# A minibinder against the helix and strand of a HIT family protein

The target, a HIT family protein from Betaproteobacteria: MNNKEATCELCDQDGGEVIFRNDFLRVVLVKDADYPGFCRVICNAHIAEMTDLEIHQRSNMMMTVCKVEQALREVLQPDKINLASLGNMTPHLHWHVIPRFEYDKHFPQPIWGVAQREGKSLLPLDWRSRVIKNIVTQLSISVAPI

The starting minibinder, 75 residues long: NNNRRVLPLAEAKAYILRFARAARAKGVDVSDEEVEELLDIARGGFLFLNETQRFQLLAGFLGADPVTPEDVAPQ

The site paired a target helix, spanning Arg128 to Ser140, with a strand running from Glu17 to Arg21 and the nearby loop residues Asp14, Asn22 and Asp23. All structures and binding outcomes here were computed, and none was measured in an assay. Each step mutated the best design so far, called the reference.

## Binder helices 2 and 3 and their connecting loop

Step 1 made I41F in helix 2 of the starting design, which had no reliable pose from which to read contacts. The predicted binding verdict was steady, and the reference stayed. The variant had no clear placement either.

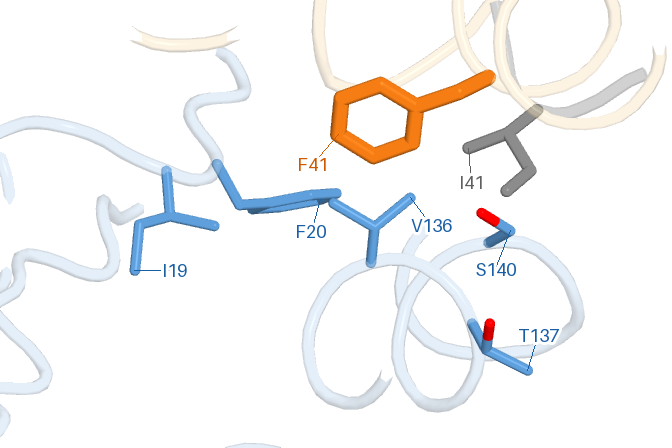
I41F, with the old side chain gray and the new one orange, near target Phe20 and Val136 in blue. Only one of the repeated predictions is pictured each time, with dashes for its possible hydrogen bonds; a bond that most other predictions lack is treated as absent in the text.

Step 2 made F61Y in helix 3, where the old contacts were likewise unknown. Modelled engagement intensified, and this became the reference. A defined pose emerged, with Tyr61 against target Ile132 and Lys133. Tyrosine plausibly suited a partly exposed patch, offering its ring to these side chains and its hydroxyl to water.

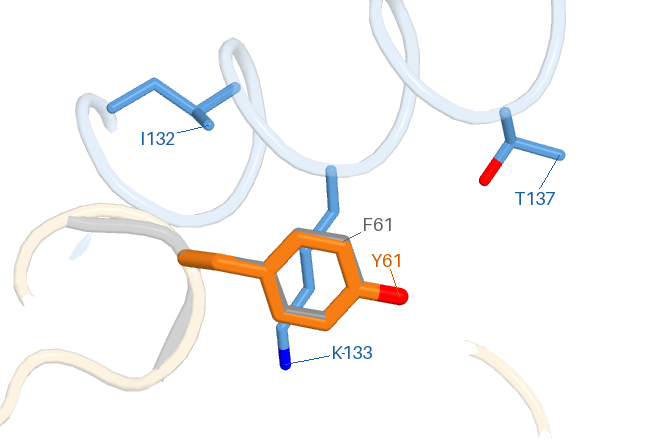
F61Y beside target Ile132 and Lys133.

Step 3 combined E34A/G60D/Y61W. Binder Glu34 had formed a salt bridge with target Lys133, Gly60 had grazed Arg128, Ser129 and Ile132, and Tyr61 had rested on Ile132 and Lys133. The variant gave a predicted affinity loss and was dropped. Its pose became uncertain, perhaps through the missing charge pair or crowding at the target helix.

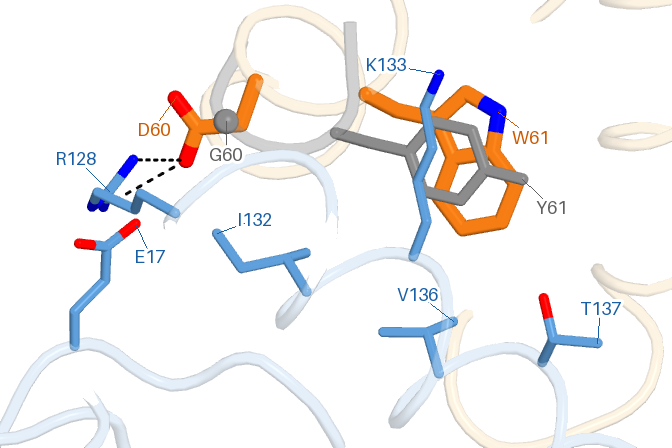
Y61W and G60D near target Arg128, Ile132 and Lys133.

Step 4 made G45K, replacing a loop glycine that brushed target Phe20 and Arg21. The computed verdict was much worse binding. No dependable pose remained, suggesting that the loop needed glycine's small size or backbone freedom.

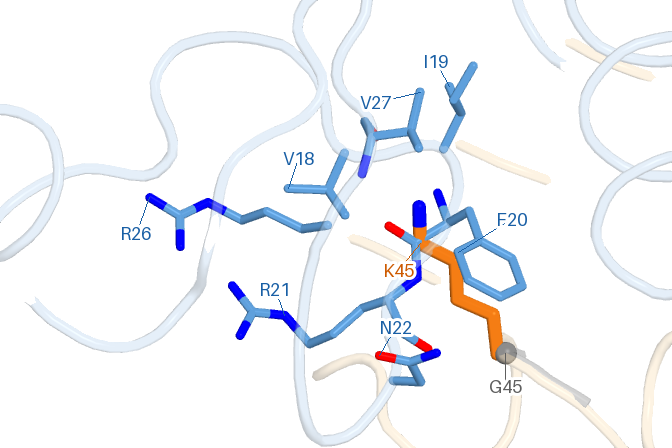
G45K laid onto the earlier pose, near target Phe20 and Arg21.

Step 5 combined I41F/L47Q/E51R. Binder Ile41 had touched target Val136 and Ser140, while Leu47 and Glu51 had no lasting contacts. Predicted engagement strengthened, and all three mutations were carried forward. The pose shifted: Phe41 lay against target Phe20 and Val136, while binder Glu37 reached Val136 and Thr137, hydrogen bonding to the latter. The ring may have bridged strand and helix, although this step did not isolate it.

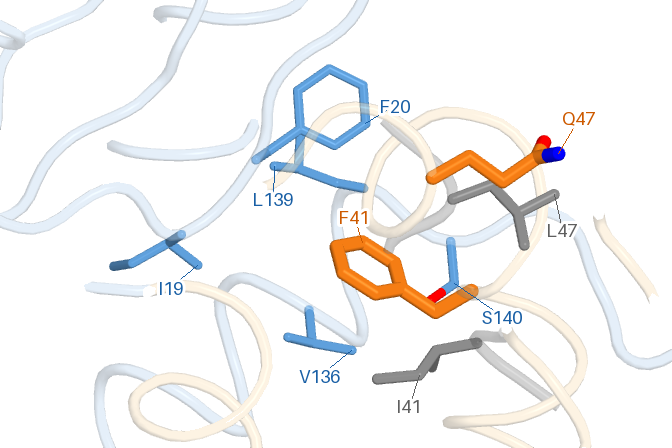
I41F and L47Q, with target Phe20, Val136 and Leu139.

## The surface around target Ile19, Phe20 and Val136

Step 6 made L57F in helix 3, where leucine lay on target Ile19. Predicted affinity fell. Phe57 kept that contact and added target Ile132 and Val136, but binder Gly45 lost its backbone hydrogen bond with target Arg21, and Glu37 its packing against Thr137. The larger ring probably nudged the binder out of alignment.

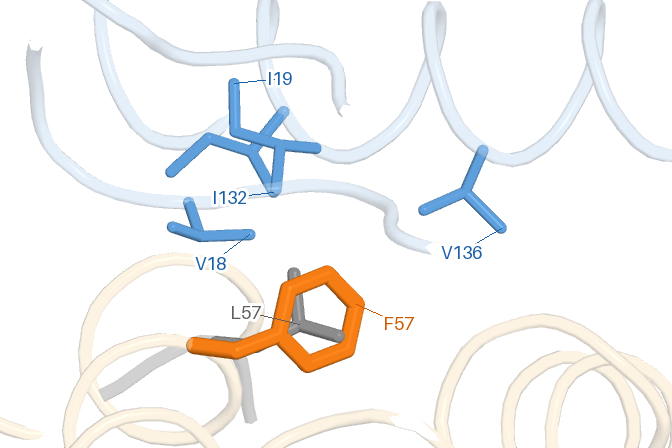
L57F among target Ile19, Ile132 and Val136.

Step 7 combined R4H/F41E. Binder Arg4, in a loop, had formed a salt bridge with target Asp14 and leaned on the like-charged Arg21, while Phe41 had spanned Phe20 and Val136. In the prediction, binding worsened sharply. His4 made no stable contact. Glu41 touched target Val136 and Ser140 and hydrogen bonded to Thr137, but left Phe20, and binder Glu37 disengaged. A charge on this hydrophobic patch was the likelier cause.

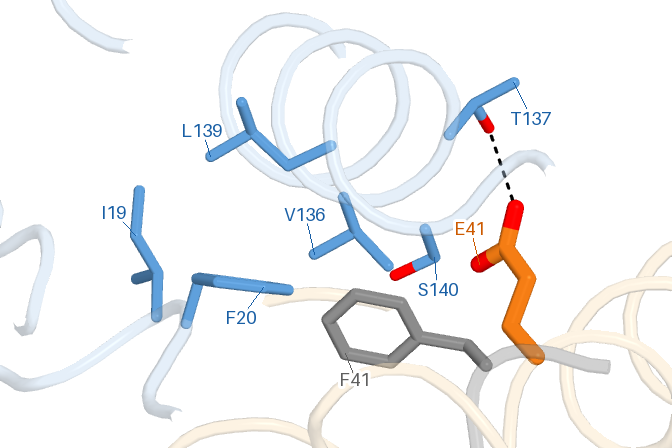
F41E near target Phe20, Val136 and Thr137.

Step 8 made F41L alone, removing the same ring from target Phe20 and Val136. Modelled engagement faded. Leu41 held only Val136, and binder Glu37 again lost its contacts. Hydrophobicity alone seemed insufficient without the reach of a ring.

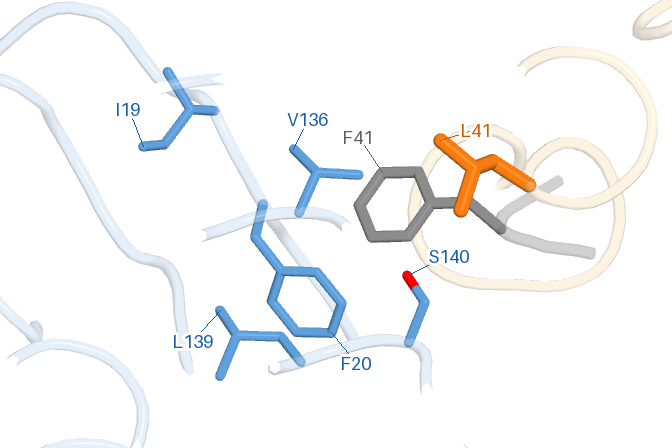
F41L near target Phe20 and Val136.

Step 9 combined E34D/E37A/L57F. Binder Glu34 had paired with target Lys133, Glu37 had met Val136 and Thr137, and Leu57 had touched Ile19. Predicted affinity was at parity, so the reference stayed. Asp34 kept the salt bridge, Ala37 lost contact, and Phe57 again added target Ile132 and Val136 as the Gly45 backbone bond disappeared. The helix 2 mutations may have offset the cost of Phe57, though the contacts did not show how.

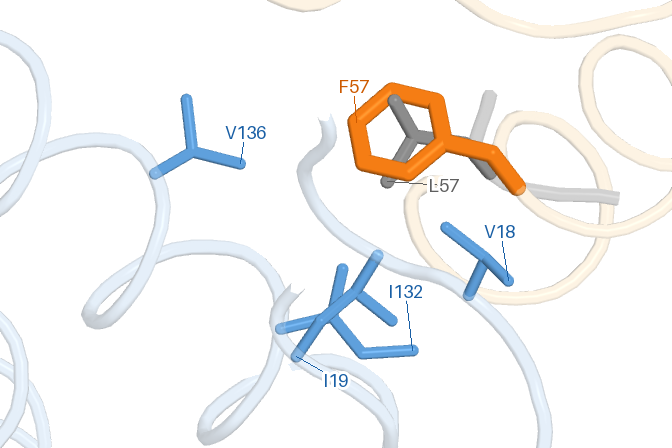
L57F with target Val18, Ile19, Ile132 and Val136.

## The edges of the interface

Step 10 combined R4G/F48Q. Binder Arg4 had contacted target Asp14 and Arg21, and loop residue Phe48 had covered Arg21, Asn22 and Asp23. The computed verdict was little change, and neither mutation was kept. Gly4 lost contact, while Gln48 lay on target Arg21 and Asn22 and hydrogen bonded to Asp23. An amide apparently could replace a ring on this polar patch.

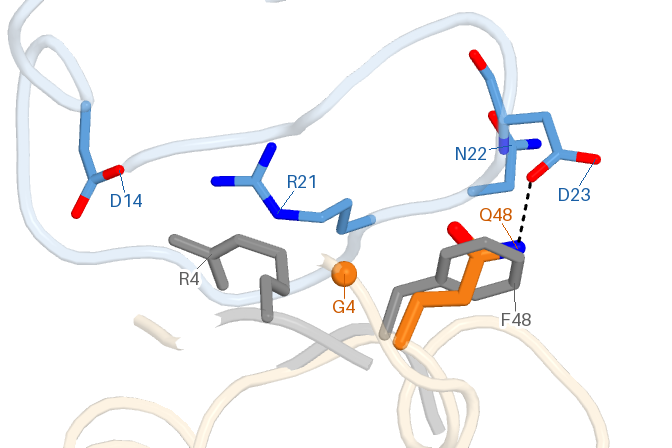
F48Q and R4G with target Asp14, Arg21, Asn22 and Asp23.

Step 11 made Q56L in helix 3, where glutamine only skimmed target Glu17. Expected engagement faded steeply, and the binder could no longer be placed reliably. Leucine may have been unwelcome beside a carboxylate, but so light a contact hardly explained the size of the loss.

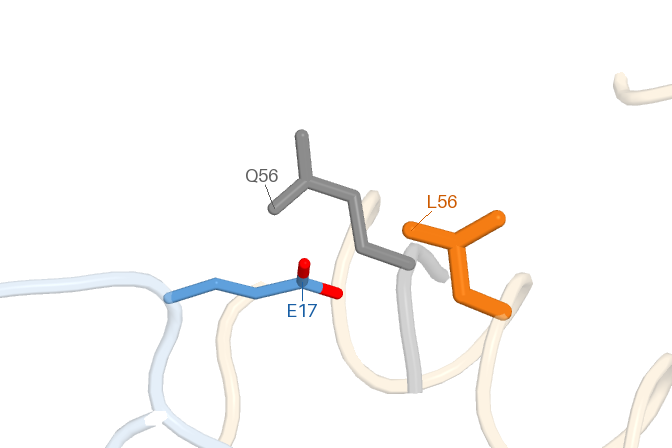
Q56L beside target Glu17.

Step 12 made R4Q, again replacing the binder arginine next to target Asp14 and Arg21. Predicted affinity stayed level, and the reference was retained. Gln4 had no persistent contact. Arginine's attraction to Asp14 may have been roughly cancelled by repulsion from Arg21.

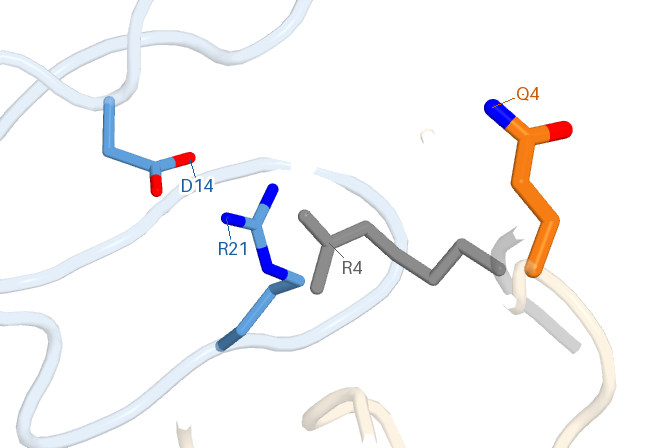
R4Q near target Asp14 and Arg21.

Step 13 made D40L at a helix 2 position without regular target contact. The modelled verdict was weaker binding. Leu40 found no partner either, so the contacts left this unexplained.

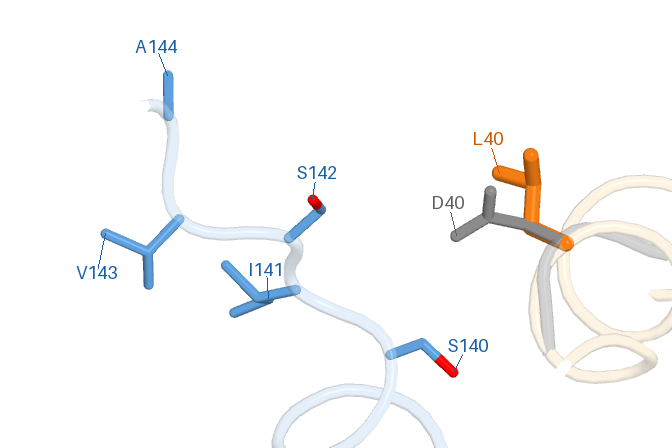
D40L with target Ser140 through Ala144.

## The loop along the target strand and its flanking helices

Step 14 made F46S in the binder loop, where phenylalanine had no consistent contact. Predicted engagement grew, and the variant became the reference. Ser46 was also unengaged. Removing an unused hydrophobic ring may have helped the loop settle, but no contact demonstrated this.

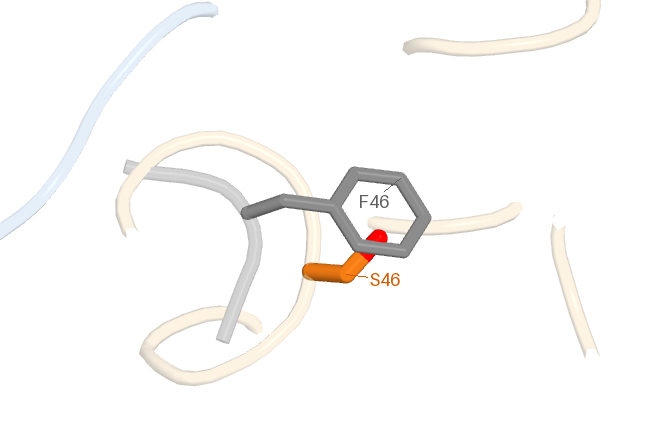
F46S, with no target residue near enough to draw.

Step 15 combined F48M/Q53P. Binder Phe48 had covered target Arg21 through Asp23, and Gln53 had hydrogen bonded to Asp14 and touched Val18. The predicted affinity loss was large, and the pose became unresolved. Proline cannot donate that hydrogen bond and may have distorted helix 3, though Met48 could have contributed.

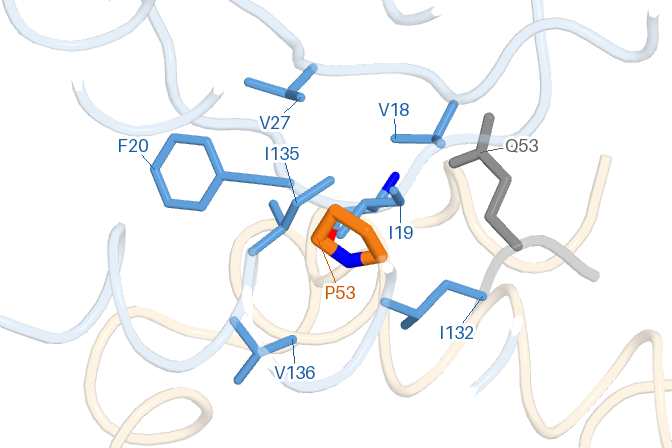
Q53P laid onto the earlier pose, near target Val18 and Ile19.

Step 16 combined F48Q/L49M, replacing that same phenylalanine and a loop leucine resting on target Val18. The computed verdict was improved binding, and both mutations were kept. Met49 stayed on Val18. Gln48 preserved the old packing and hydrogen bonded to target Asp23 and, backbone to backbone, to Arg21. Binder Ser46 and Gln47 also gained bonds to the Arg21 backbone, and Ser46 met target Phe20. The loop seemed to have aligned along the strand. Since F48Q brought no gain alongside R4G, the benefit may have depended on Met49 or Ser46.

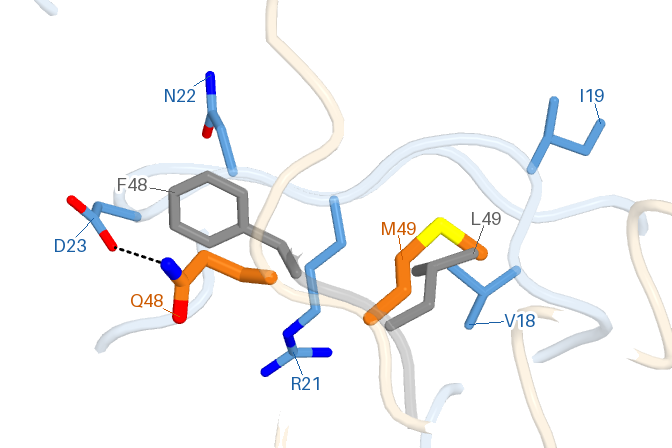
F48Q and L49M with target Val18, Arg21 and Asp23.

Step 17 made Q53R, changing the binder glutamine that contacted target Asp14 and Val18. Predicted affinity dropped greatly, leaving no trustworthy pose. Despite a charge complementary to Asp14, arginine was probably too long for the space.

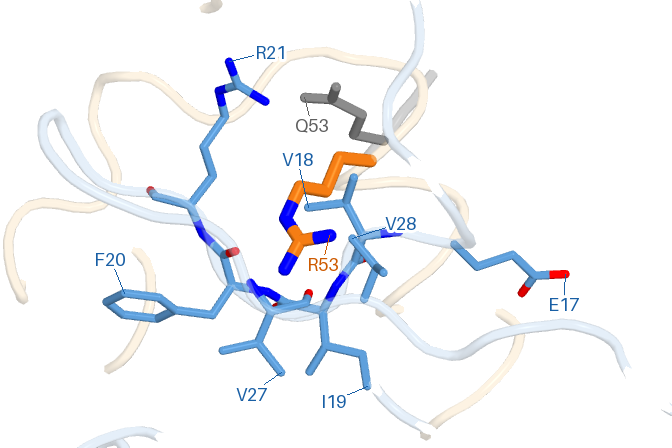
Q53R laid onto the earlier pose, near target Glu17 through Arg21.

Step 18 combined E37S/S46M/G63L. Binder Glu37 had engaged target Val136 and Thr137, Ser46 had met Phe20 and the Arg21 backbone, and loop residue Gly63 had grazed Ser129. Modelled binding worsened severely, with no settled placement. Losing the serine hydroxyl or adding bulk at either loop position could have been responsible, but the effects were inseparable.

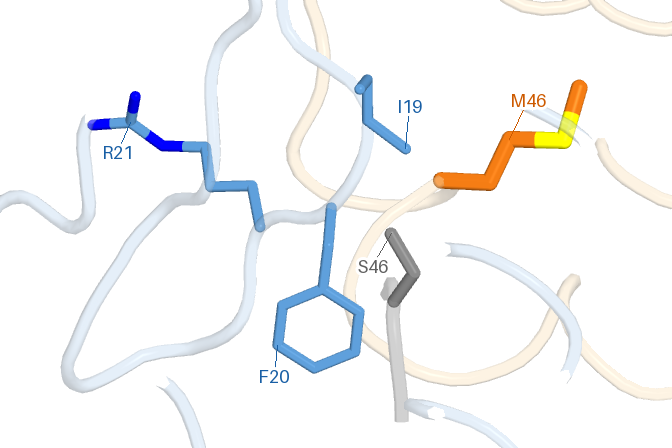
S46M laid onto the earlier pose, near target Ile19, Phe20 and Arg21.

Step 19 made F41Y, where the binder ring now touched target Phe20, Val136 and Leu139. Predicted engagement remained steady, and Phe41 was retained. Tyr41 kept Phe20 and Val136, exchanged Leu139 for Ser140, and hydrogen bonded to the target Ile19 backbone. That bond perhaps only repaid the cost of taking the hydroxyl out of water.

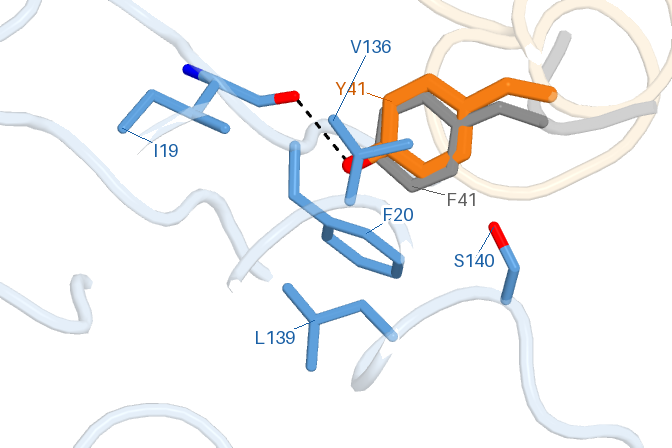
F41Y among target Ile19, Phe20, Val136 and Ser140.

## The interface as a whole

The best design came from step 16 and carried I41F/F46S/L47Q/F48Q/L49M/E51R/F61Y. It had a confidently modelled interface and was predicted to bind far better than the start.

Its sequence: NNNRRVLPLAEAKAYILRFARAARAKGVDVSDEEVEELLDFARGGSQQMNRTQRFQLLAGYLGADPVTPEDVAPQ

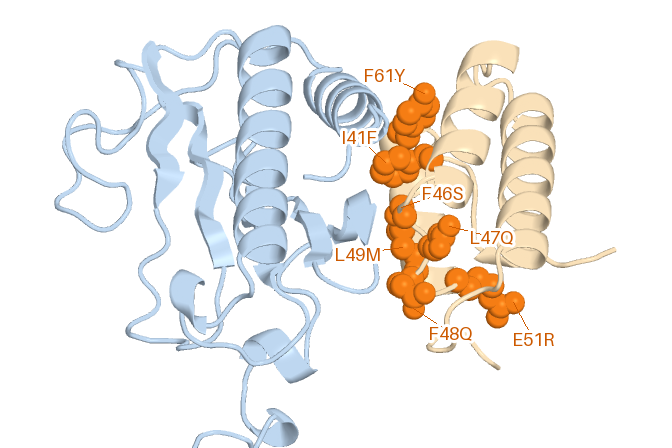
The final complex, with the target pale blue, the binder pale orange and side chains changed from the start as orange spheres.

On the target helix, the predictions favored an aromatic ring at binder position 41, reaching from Val136 across to Phe20, and tyrosine at 61 over Ile132, Lys133 and Val136. An acidic residue at binder position 34 paired with target Lys133. Binder Glu37 hydrogen bonded to target Thr137, though it was dispensable in one combination.

Along the target strand, they favored a binder loop bonded to the Arg21 backbone, with glycine at 45, serine at 46, and Gln48 together with Met49 facing target Asp23 and Val18. In binder helix 3, they favored keeping Gln53, Gln56 and Leu57, the last resting on target Ile19.

They disfavored leucine at binder positions 40, 41 and 56, lysine at 45, arginine at 53, and phenylalanine introduced alone at 57. Glutamate at 41 and proline at 53 also looked unfavorable, although each was tried only alongside another mutation.